Side-chain changes in a minibinder for a Lea14 homolog

The target is a desiccation protectant protein Lea14 homolog from flowering plants: MSQLLDKAKNYVAEKVTNMPKPEASVTDVDFKRVSRDSVEYLAKVSVSNPYSTPIPICEIKYSLKSAGKEIASGTIPDPGSLKASDTTMLDVPVKVPHSILLSLAKDIGADWDIDYQLDLGLVIDLPVIGNFTIPLSQKGEIKLPTLSDMFA

The starting design is a helical minibinder of 94 residues: SVRAAFREFARRFRDYLTSGDPEEALEAVISSFAQFILALIGDDDEEDVEELREFLEGIGRDDRSLFFVLAFDVRSDFSDYFDDDDDDDDFLSA

Predicted complex (target, then binder):
Amino acid sequence: MSQLLDKAKNYVAEKVTNMPKPEASVTDVDFKRVSRDSVEYLAKVSVSNPYSTPIPICEIKYSLKSAGKEIASGTIPDPGSLKASDTTMLDVPVKVPHSILLSLAKDIGADWDIDYQLDLGLVIDLPVIGNFTIPLSQKGEIKLPTLSDMFA
Amino acid sequence: SVRAAFREFARRFRDYLTSGDPEEALEAVISSFAQFILALIGDDDEEDVEELREFLEGIGRDDRSLFFVLAFDVRSDFSDYFDDDDDDDDFLSA
């Protein structure tokens, strides 16, 4: 194996190790309504694309958890492409059963800052490869609107 | 040249995304990527091209998405550096 070939392989290996990935985070949570069995929110999720080429996405699968409990999951159909070298904002519906919300309130305390884990699957449909998923996992903290915010 | 090798890689990558014969097109992306990396390093040995191709295929053997993300990242990294000769025409001007 030539010394130059070794250098090329090392470049590729280092590139794979240090490869930037799309990142996602919950940037805001808006109140929508209270229903008989749940409170509904709309989470604003930012997804960054560090690449100079748009990423064509056929769907986004999501799971949002807090305190070990899943508080939202679903699929966003046909979200379009992630803009090159930019951030795309997604509206993620969050439907939290009253029992789970009460459990979170016990764990969170008065200011309702929740720790969350957001898992996204960016589903891409490519020739030959077929459907594949770029997994993203982000942890963070966001203020969840309280019931008093509904009555103010 | 390094610029010519990059432009060929970028063209093959673009063509792969829209190809009617995607298996052949994917092989062309892997080959042009290998040629670009070796040109960047300064290696003109044709046997090294094949060995690097095999190494790249090994990276993606369980999950072809890893090569795809790698190709995206390298395309992004070198796009501004090599795109100032802009007769590639279409989307590279965007």

The site has three parts. The target's N-terminal helix, from Leu4 to Val16, lies against the binder's second, third and fourth helices. The target's Met19 and its loop around Tyr51, Ser52 and Thr53 meet the fourth helix. Next to these is a hydrophobic patch, running from the target's Leu126 to Ile134, which the binder's first, second and fourth helices all reach.

Every structure and binding outcome here is predicted, and none has been measured. Each trial alters the best design so far, the baseline, and is compared with it.

The thing to know about the first trial, Y16F with L92F, is that it leaves the predicted interaction about where it was. The binder's Tyr16, in the first helix, touches the target's Pro127 and hydrogen-bonds to its backbone. Phenylalanine lacks the hydroxyl and only grazes the target's Leu126, so that bond appears dispensable here. Position 92, in the binder's tail, has no lasting contact either way. Neither change is kept.

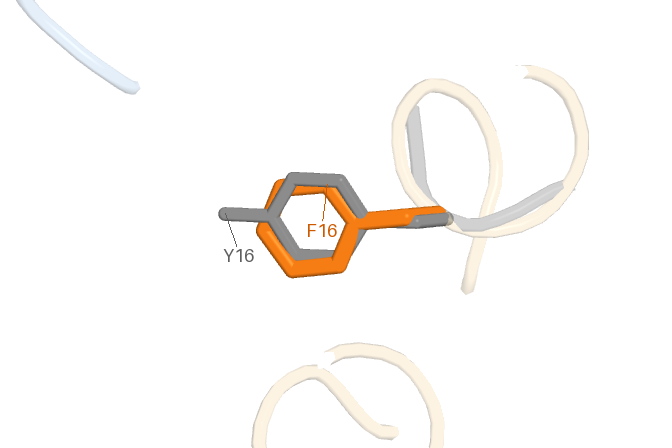
Y16F, with the old binder laid onto the new pose and no target residue near enough to draw; in close-ups the old side chain is gray, the new one orange and target residues blue. Each close-up shows one of several predicted models, with close polar atoms joined by dashes; only those that persist from model to model count as bonds in the text.

With S76V and S79D, the binder is predicted to hold the target less firmly. The binder's Ser76, in the fourth helix, rests against the target's Tyr51 and hydrogen-bonds to the backbone of Ser52, which the binder's Ser79 brushes. Valine cannot make that side-chain bond, a plausible cost, but the variant cannot be placed reliably on the target, so the explanation is tentative. Both serines stay.

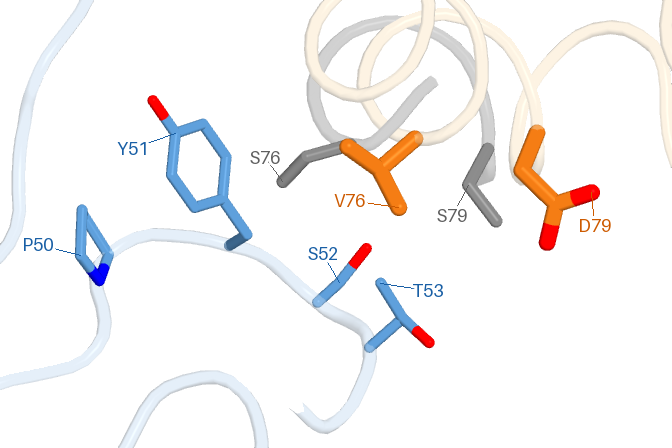
S76V and S79D beside the target's Pro50, Tyr51, Ser52 and Thr53.

As far as predicted binding goes, G60L with R64P is beneficial. The binder's Gly60, in the third helix, offers the target nothing, whereas leucine reaches the target's Ile129. Proline, near the start of the fourth helix where its ring is easily accommodated, keeps arginine's contact with that same isoleucine. The binder's Ser76 also bonds more extensively to the target's Ser52. Nonpolar cover for Ile129 may be what helps, and the pair becomes the baseline.

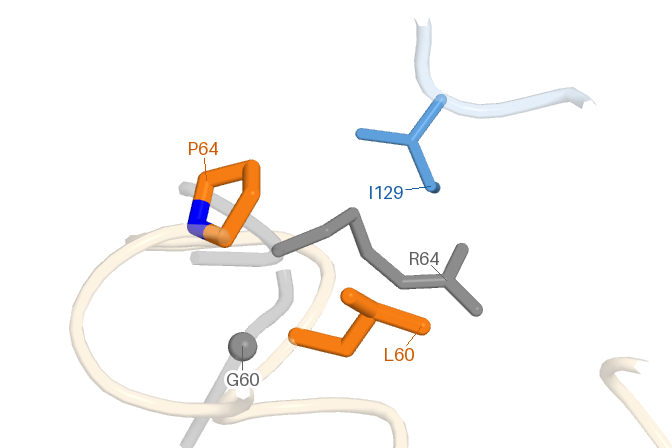
R64P and G60L around the target's Ile129.

Relative to that baseline, P64Y with V74L keeps predicted affinity roughly level. Tyrosine meets the target's Ile129 as proline does. Leucine, further along the fourth helix, settles against the target's Tyr11 and Lys15, which valine only skims, while the binder's Ser76 gives up some bonding to the target's Ser52. The extra bulk brings no net gain and is dropped.

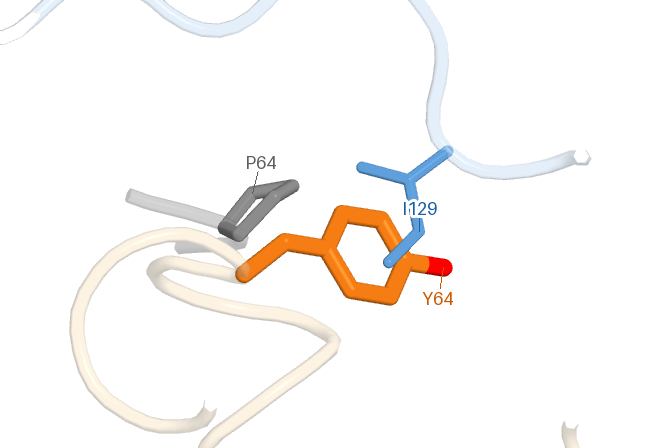
P64Y next to the target's Ile129.

Under D48Y, I59L, V69I and L70Y together, predicted binding is much worse. In the baseline's third helix, Asp48 touches the target's Leu5 and Ile59 grazes its Val12. In the fourth, Val69 meets the target's Met19, Tyr51 and Ile134, and Leu70 its Lys15, Val16 and Met19. A tyrosine might crowd the close fit at 70, but no dependable model of the complex emerges and no single change can be blamed. All four are discarded.

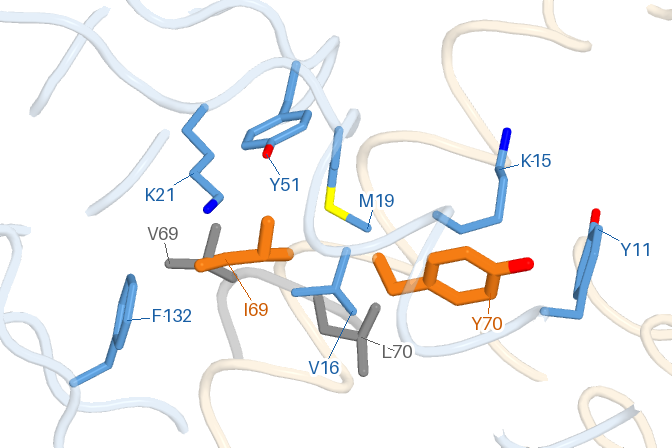
L70Y and V69I among the target's Tyr11, Lys15, Val16, Met19, Lys21, Tyr51 and Phe132.

For L17F with S76M, the computed effect on binding is unfavorable. Phenylalanine in the first helix makes fuller contact with the target's Leu126 than leucine does. Methionine still lies against the target's Tyr51 and Ser52, but the serine's hydrogen bonds are gone. This echoes the valine result and suggests that position 76 needs a hydrogen-bonding side chain, although neither replacement is tested alone. The baseline stands.

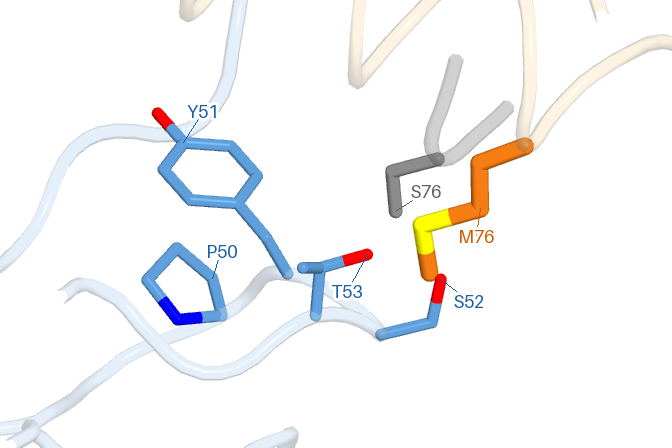
S76M with the target's Pro50, Tyr51, Ser52 and Thr53.

The thing to know about L56I, L66Y, F68V and L70A is that together they weaken the predicted interaction. In the third helix, Ile56 slips back from the target's Val12. In the fourth, Tyr66 and Ala70 both lose the target's Met19, and Val68 keeps its Leu126 but falls short of Ile129 and Phe132. Thinner hydrophobic contact in several places probably accounts for the loss, and the set is left behind.

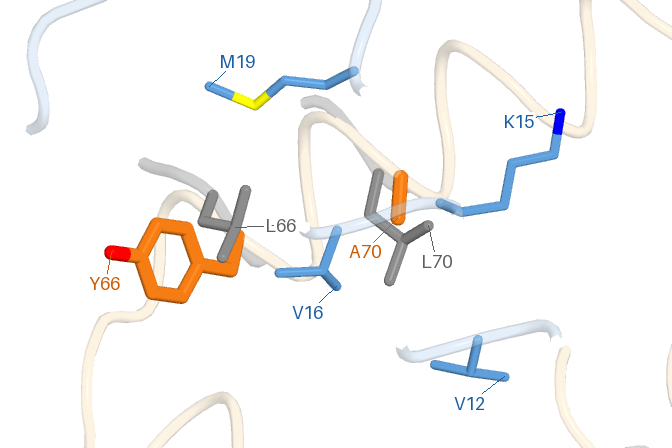
L70A and L66Y facing the target's Val12, Lys15, Val16 and Met19.

With I37L and L60F, the modelled binder grips the target less firmly. Ile37, in the binder's second helix, spans the target's Ala8 and Tyr11, while leucine keeps only Tyr11. Phenylalanine at 60 still meets the target's Ile129. Other contacts shift in both directions, so they give no clear explanation. Neither change goes forward.

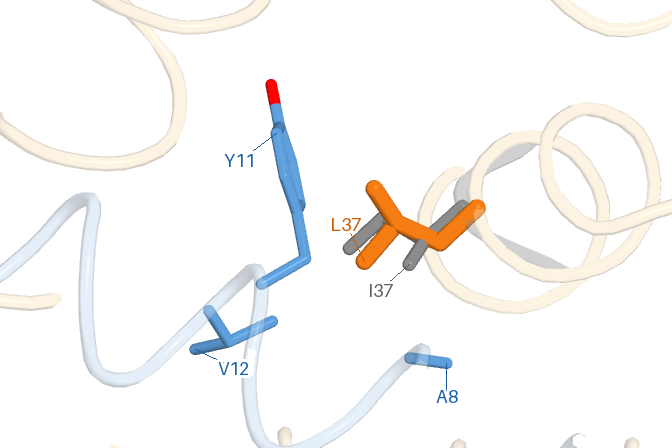
I37L against the target's Ala8, Tyr11 and Val12.

For predicted binding, the combination of D43N, L60T, P64M and D73S is strongly detrimental. The binder's Asp43, in a loop, touches the target's Leu4, and its Leu60 and Pro64 cover the target's Ile129. Asp73, in the fourth helix, forms a salt bridge with the target's Lys15 and lies against Met19 and Tyr51. Serine removes that charge and threonine shortens the reach toward Ile129. Either could matter, but the variant's placement is too uncertain to tell, and it is dropped.

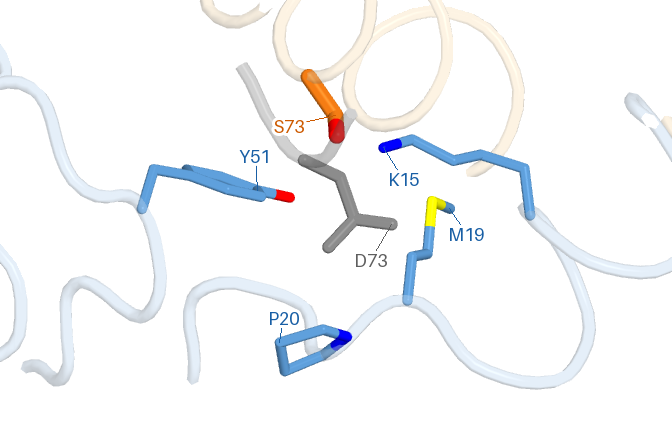
D73S near the target's Lys15, Met19, Pro20 and Tyr51.

Against the baseline, D43G with R75Y raises predicted affinity. Glycine all but gives up the loop's contact with the target's Leu4. In the fourth helix, Arg75 hydrogen-bonds to the target's Thr53, whereas tyrosine lies against both Ser52 and Thr53. Nearby, the binder's Phe72 reaches the target's Ile55 and the binder's Ser79 bonds to the target's Ser52. A broader fit along this target loop may explain the gain, and both changes are carried forward.

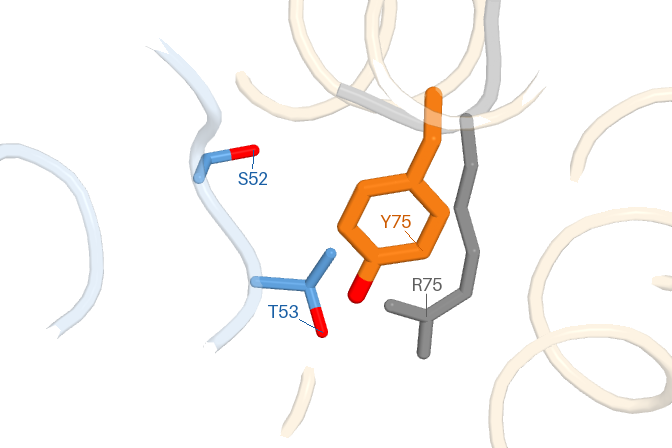
R75Y alongside the target's Ser52 and Thr53.

Under F55I and D77G, binding is predicted to be worse. The binder's Phe55, in the third helix, stretches across the target's Lys9 and Val12, but isoleucine reaches only Lys9, and the neighboring Leu56 loses Val12 too. Glycine removes Asp77's salt bridge to the target's Lys15 and may also loosen the fourth helix. Either loss could be responsible, and the baseline is unchanged.

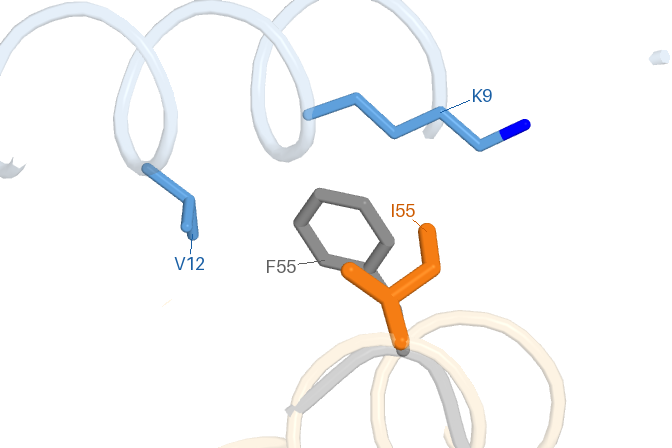
F55I opposite the target's Lys9 and Val12.

For F72L with S76D, the predicted effect is favorable. Leucine keeps phenylalanine's contacts with the target's Tyr51, Thr53 and Ile55, so an aromatic ring seems unnecessary at 72. Aspartate, unlike methionine, preserves hydrogen bonds to both the backbone and the side chain of the target's Ser52. The binder's Phe68 meanwhile trades the target's Ile129 for Ile124. The contacts change too little to say why this helps, but the pair joins the baseline.

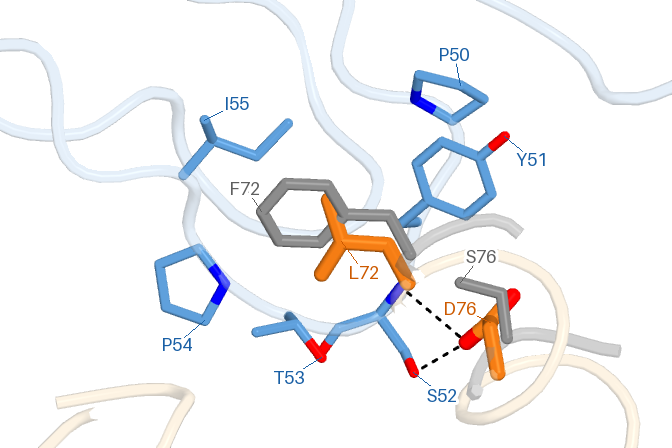
F72L and S76D along the target's loop from Pro50 to Ile55.

The thing to know about V69L is that it strengthens the predicted interaction. Like valine, leucine at this fourth-helix position touches the target's Met19 and Ile134, though it lets go of Tyr51, and the binder's adjacent Phe68 now reaches the target's Ile55. This change is made alone, so it earns the credit. Leucine's longer reach and greater liking for helices may seat this stretch better. It is kept.

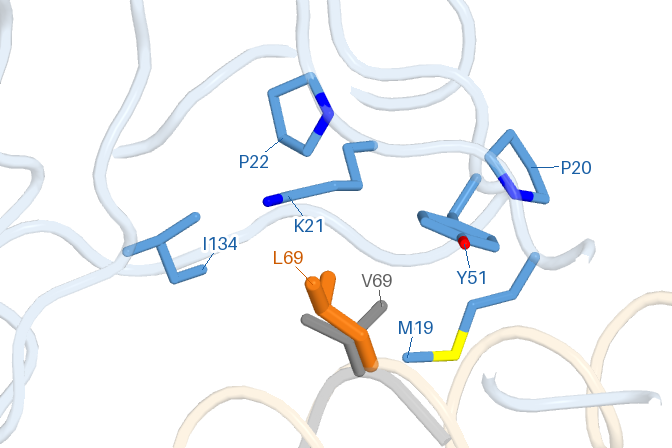
V69L among the target's Met19, Pro20, Lys21, Pro22, Tyr51 and Ile134.

With F68M and L72A, the binder is expected to hold the target far less firmly. The binder's Phe68 spans the target's Ile55, Ile124, Leu126 and Phe132; methionine picks up Ile129 but loses Ile55 and Ile124. Alanine at 72 retains only the target's Tyr51. Both positions thus withdraw from Ile55, probably leaving a hydrophobic hollow underfilled. Both changes are rejected.

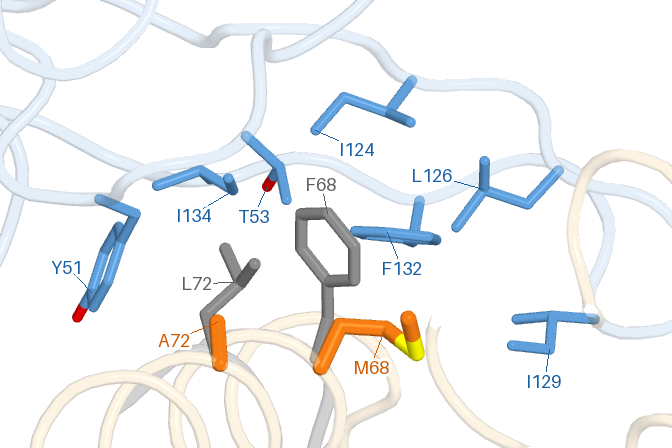
F68M and L72A with the target's Tyr51, Thr53, Ile124, Leu126, Ile129, Phe132 and Ile134.

As far as predicted binding goes, F9M, I41Q, F55Y and A71F are beneficial as a group. Gln41, in the second helix, keeps isoleucine's contact with the target's Lys7 and Ala8, while the binder's Leu38 takes over at the target's Leu4. Tyr55 preserves the aromatic span across the target's Lys9 and Val12. Positions 9 and 71 have no lasting target contact before or after, so any effect is presumably through the binder's own fold. The source of the gain is unresolved, and all four enter the baseline.

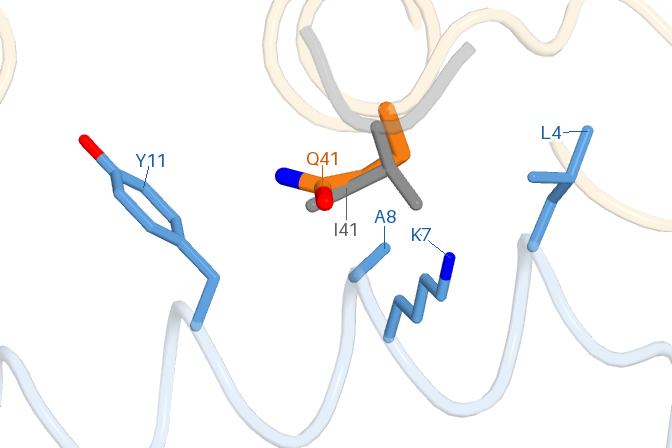
I41Q beside the target's Leu4, Lys7, Ala8 and Tyr11.

Compared with this baseline, I37F with Q41F leaves predicted affinity about the same. The binder's Phe37 retains the target's Tyr11 and Val12 but loses Ala8, while Phe41 adds the target's Tyr11 to glutamine's contacts. The rings seem to redistribute contact along the target's helix without improving it, and they are not adopted.

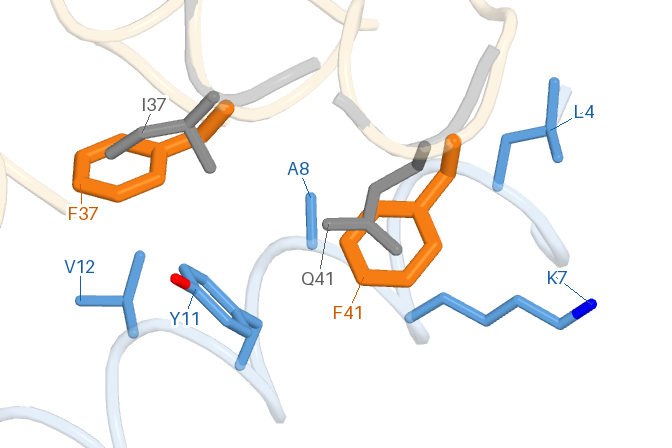
Q41F and I37F along the target's Leu4, Lys7, Ala8, Tyr11 and Val12.

Under P64Y and D73Q, modelled binding is worse. Tyrosine matches proline's contacts with the target's Ile129 and Phe132. Glutamine stays near the target's Lys15 and Tyr51, but trades Met19 for Pro20 and cannot form the salt bridge. Since P64Y was tolerated in an earlier pairing, the lost charge at 73 is the likelier cause. The baseline stands.

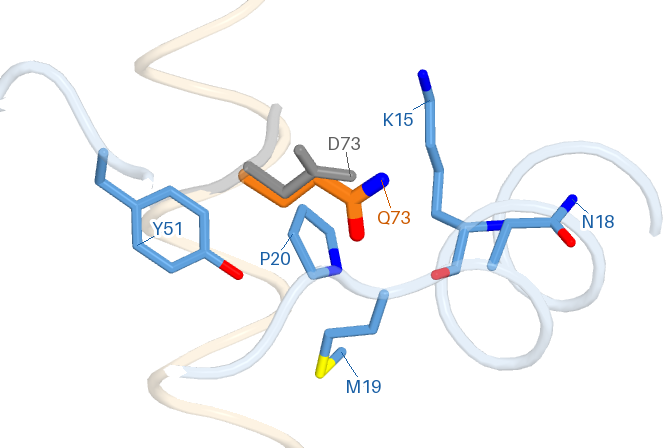
D73Q near the target's Lys15, Asn18, Met19, Pro20 and Tyr51.

For D48A with L66Q, the computed effect is roughly neutral. Alanine gives up the binder's hydrogen bond to the target's Ser2 and only brushes its Met1 and Leu5. Glutamine keeps leucine's contact with the target's Met19 but loses Val16. These interactions appear to count for little in this setting, and neither change is kept.

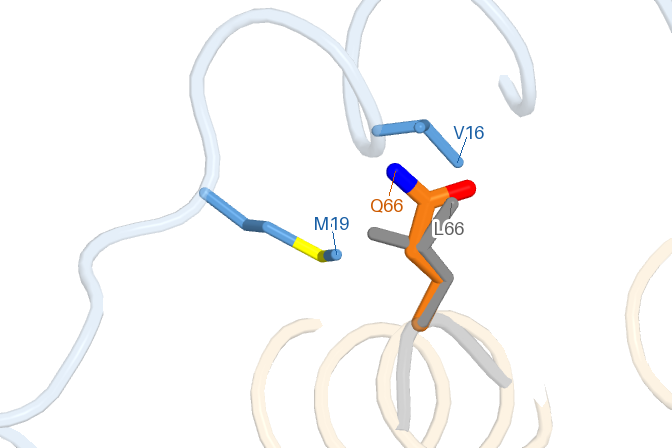
L66Q next to the target's Val16 and Met19.

The best design overall carries G60L, R64P, D43G, R75Y, F72L, S76D, V69L, F9M, I41Q, F55Y and A71F. It is predicted to bind far better than the starting design, with a confidently modelled interface. Its sequence is: SVRAAFREMARRFRDYLTSGDPEEALEAVISSFAQFILALQGGDDEEDVEELREYLEGILRDDPSLFFLLFLDVYDDFSDYFDDDDDDDDFLSA

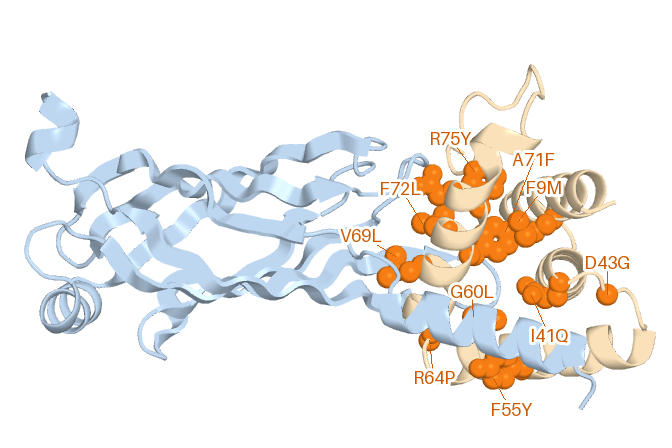
The final complex, with the target pale blue, the binder pale orange and side chains that differ from the start as orange spheres.

The predictions favor a binder whose fourth helix carries the interface with well-fitted hydrophobic side chains. That means phenylalanine at 68 for the hollow around the target's Ile55, Ile124 and Phe132, leucine at 69 against its Met19 and Ile134, leucine at 70 on its helix and leucine at 72 against its Tyr51 loop. From the third helix, they favor an aromatic at 55 across the target's Lys9 and Val12, and leucine at 60 for its Ile129.

The favored polar groups are aspartates at binder positions 73 and 77, paired with the target's Lys15, and a small hydrogen-bonding residue at 76, serine or aspartate, for the target's Ser52. Positions 16, 41, 48 and 64 look more forgiving. Most of these preferences are inferred from changes made in groups, but the predictions consistently argue against small side chains at 68 through 72 where they face the target, against removing the charges opposite Lys15, and against a nonpolar residue at 76.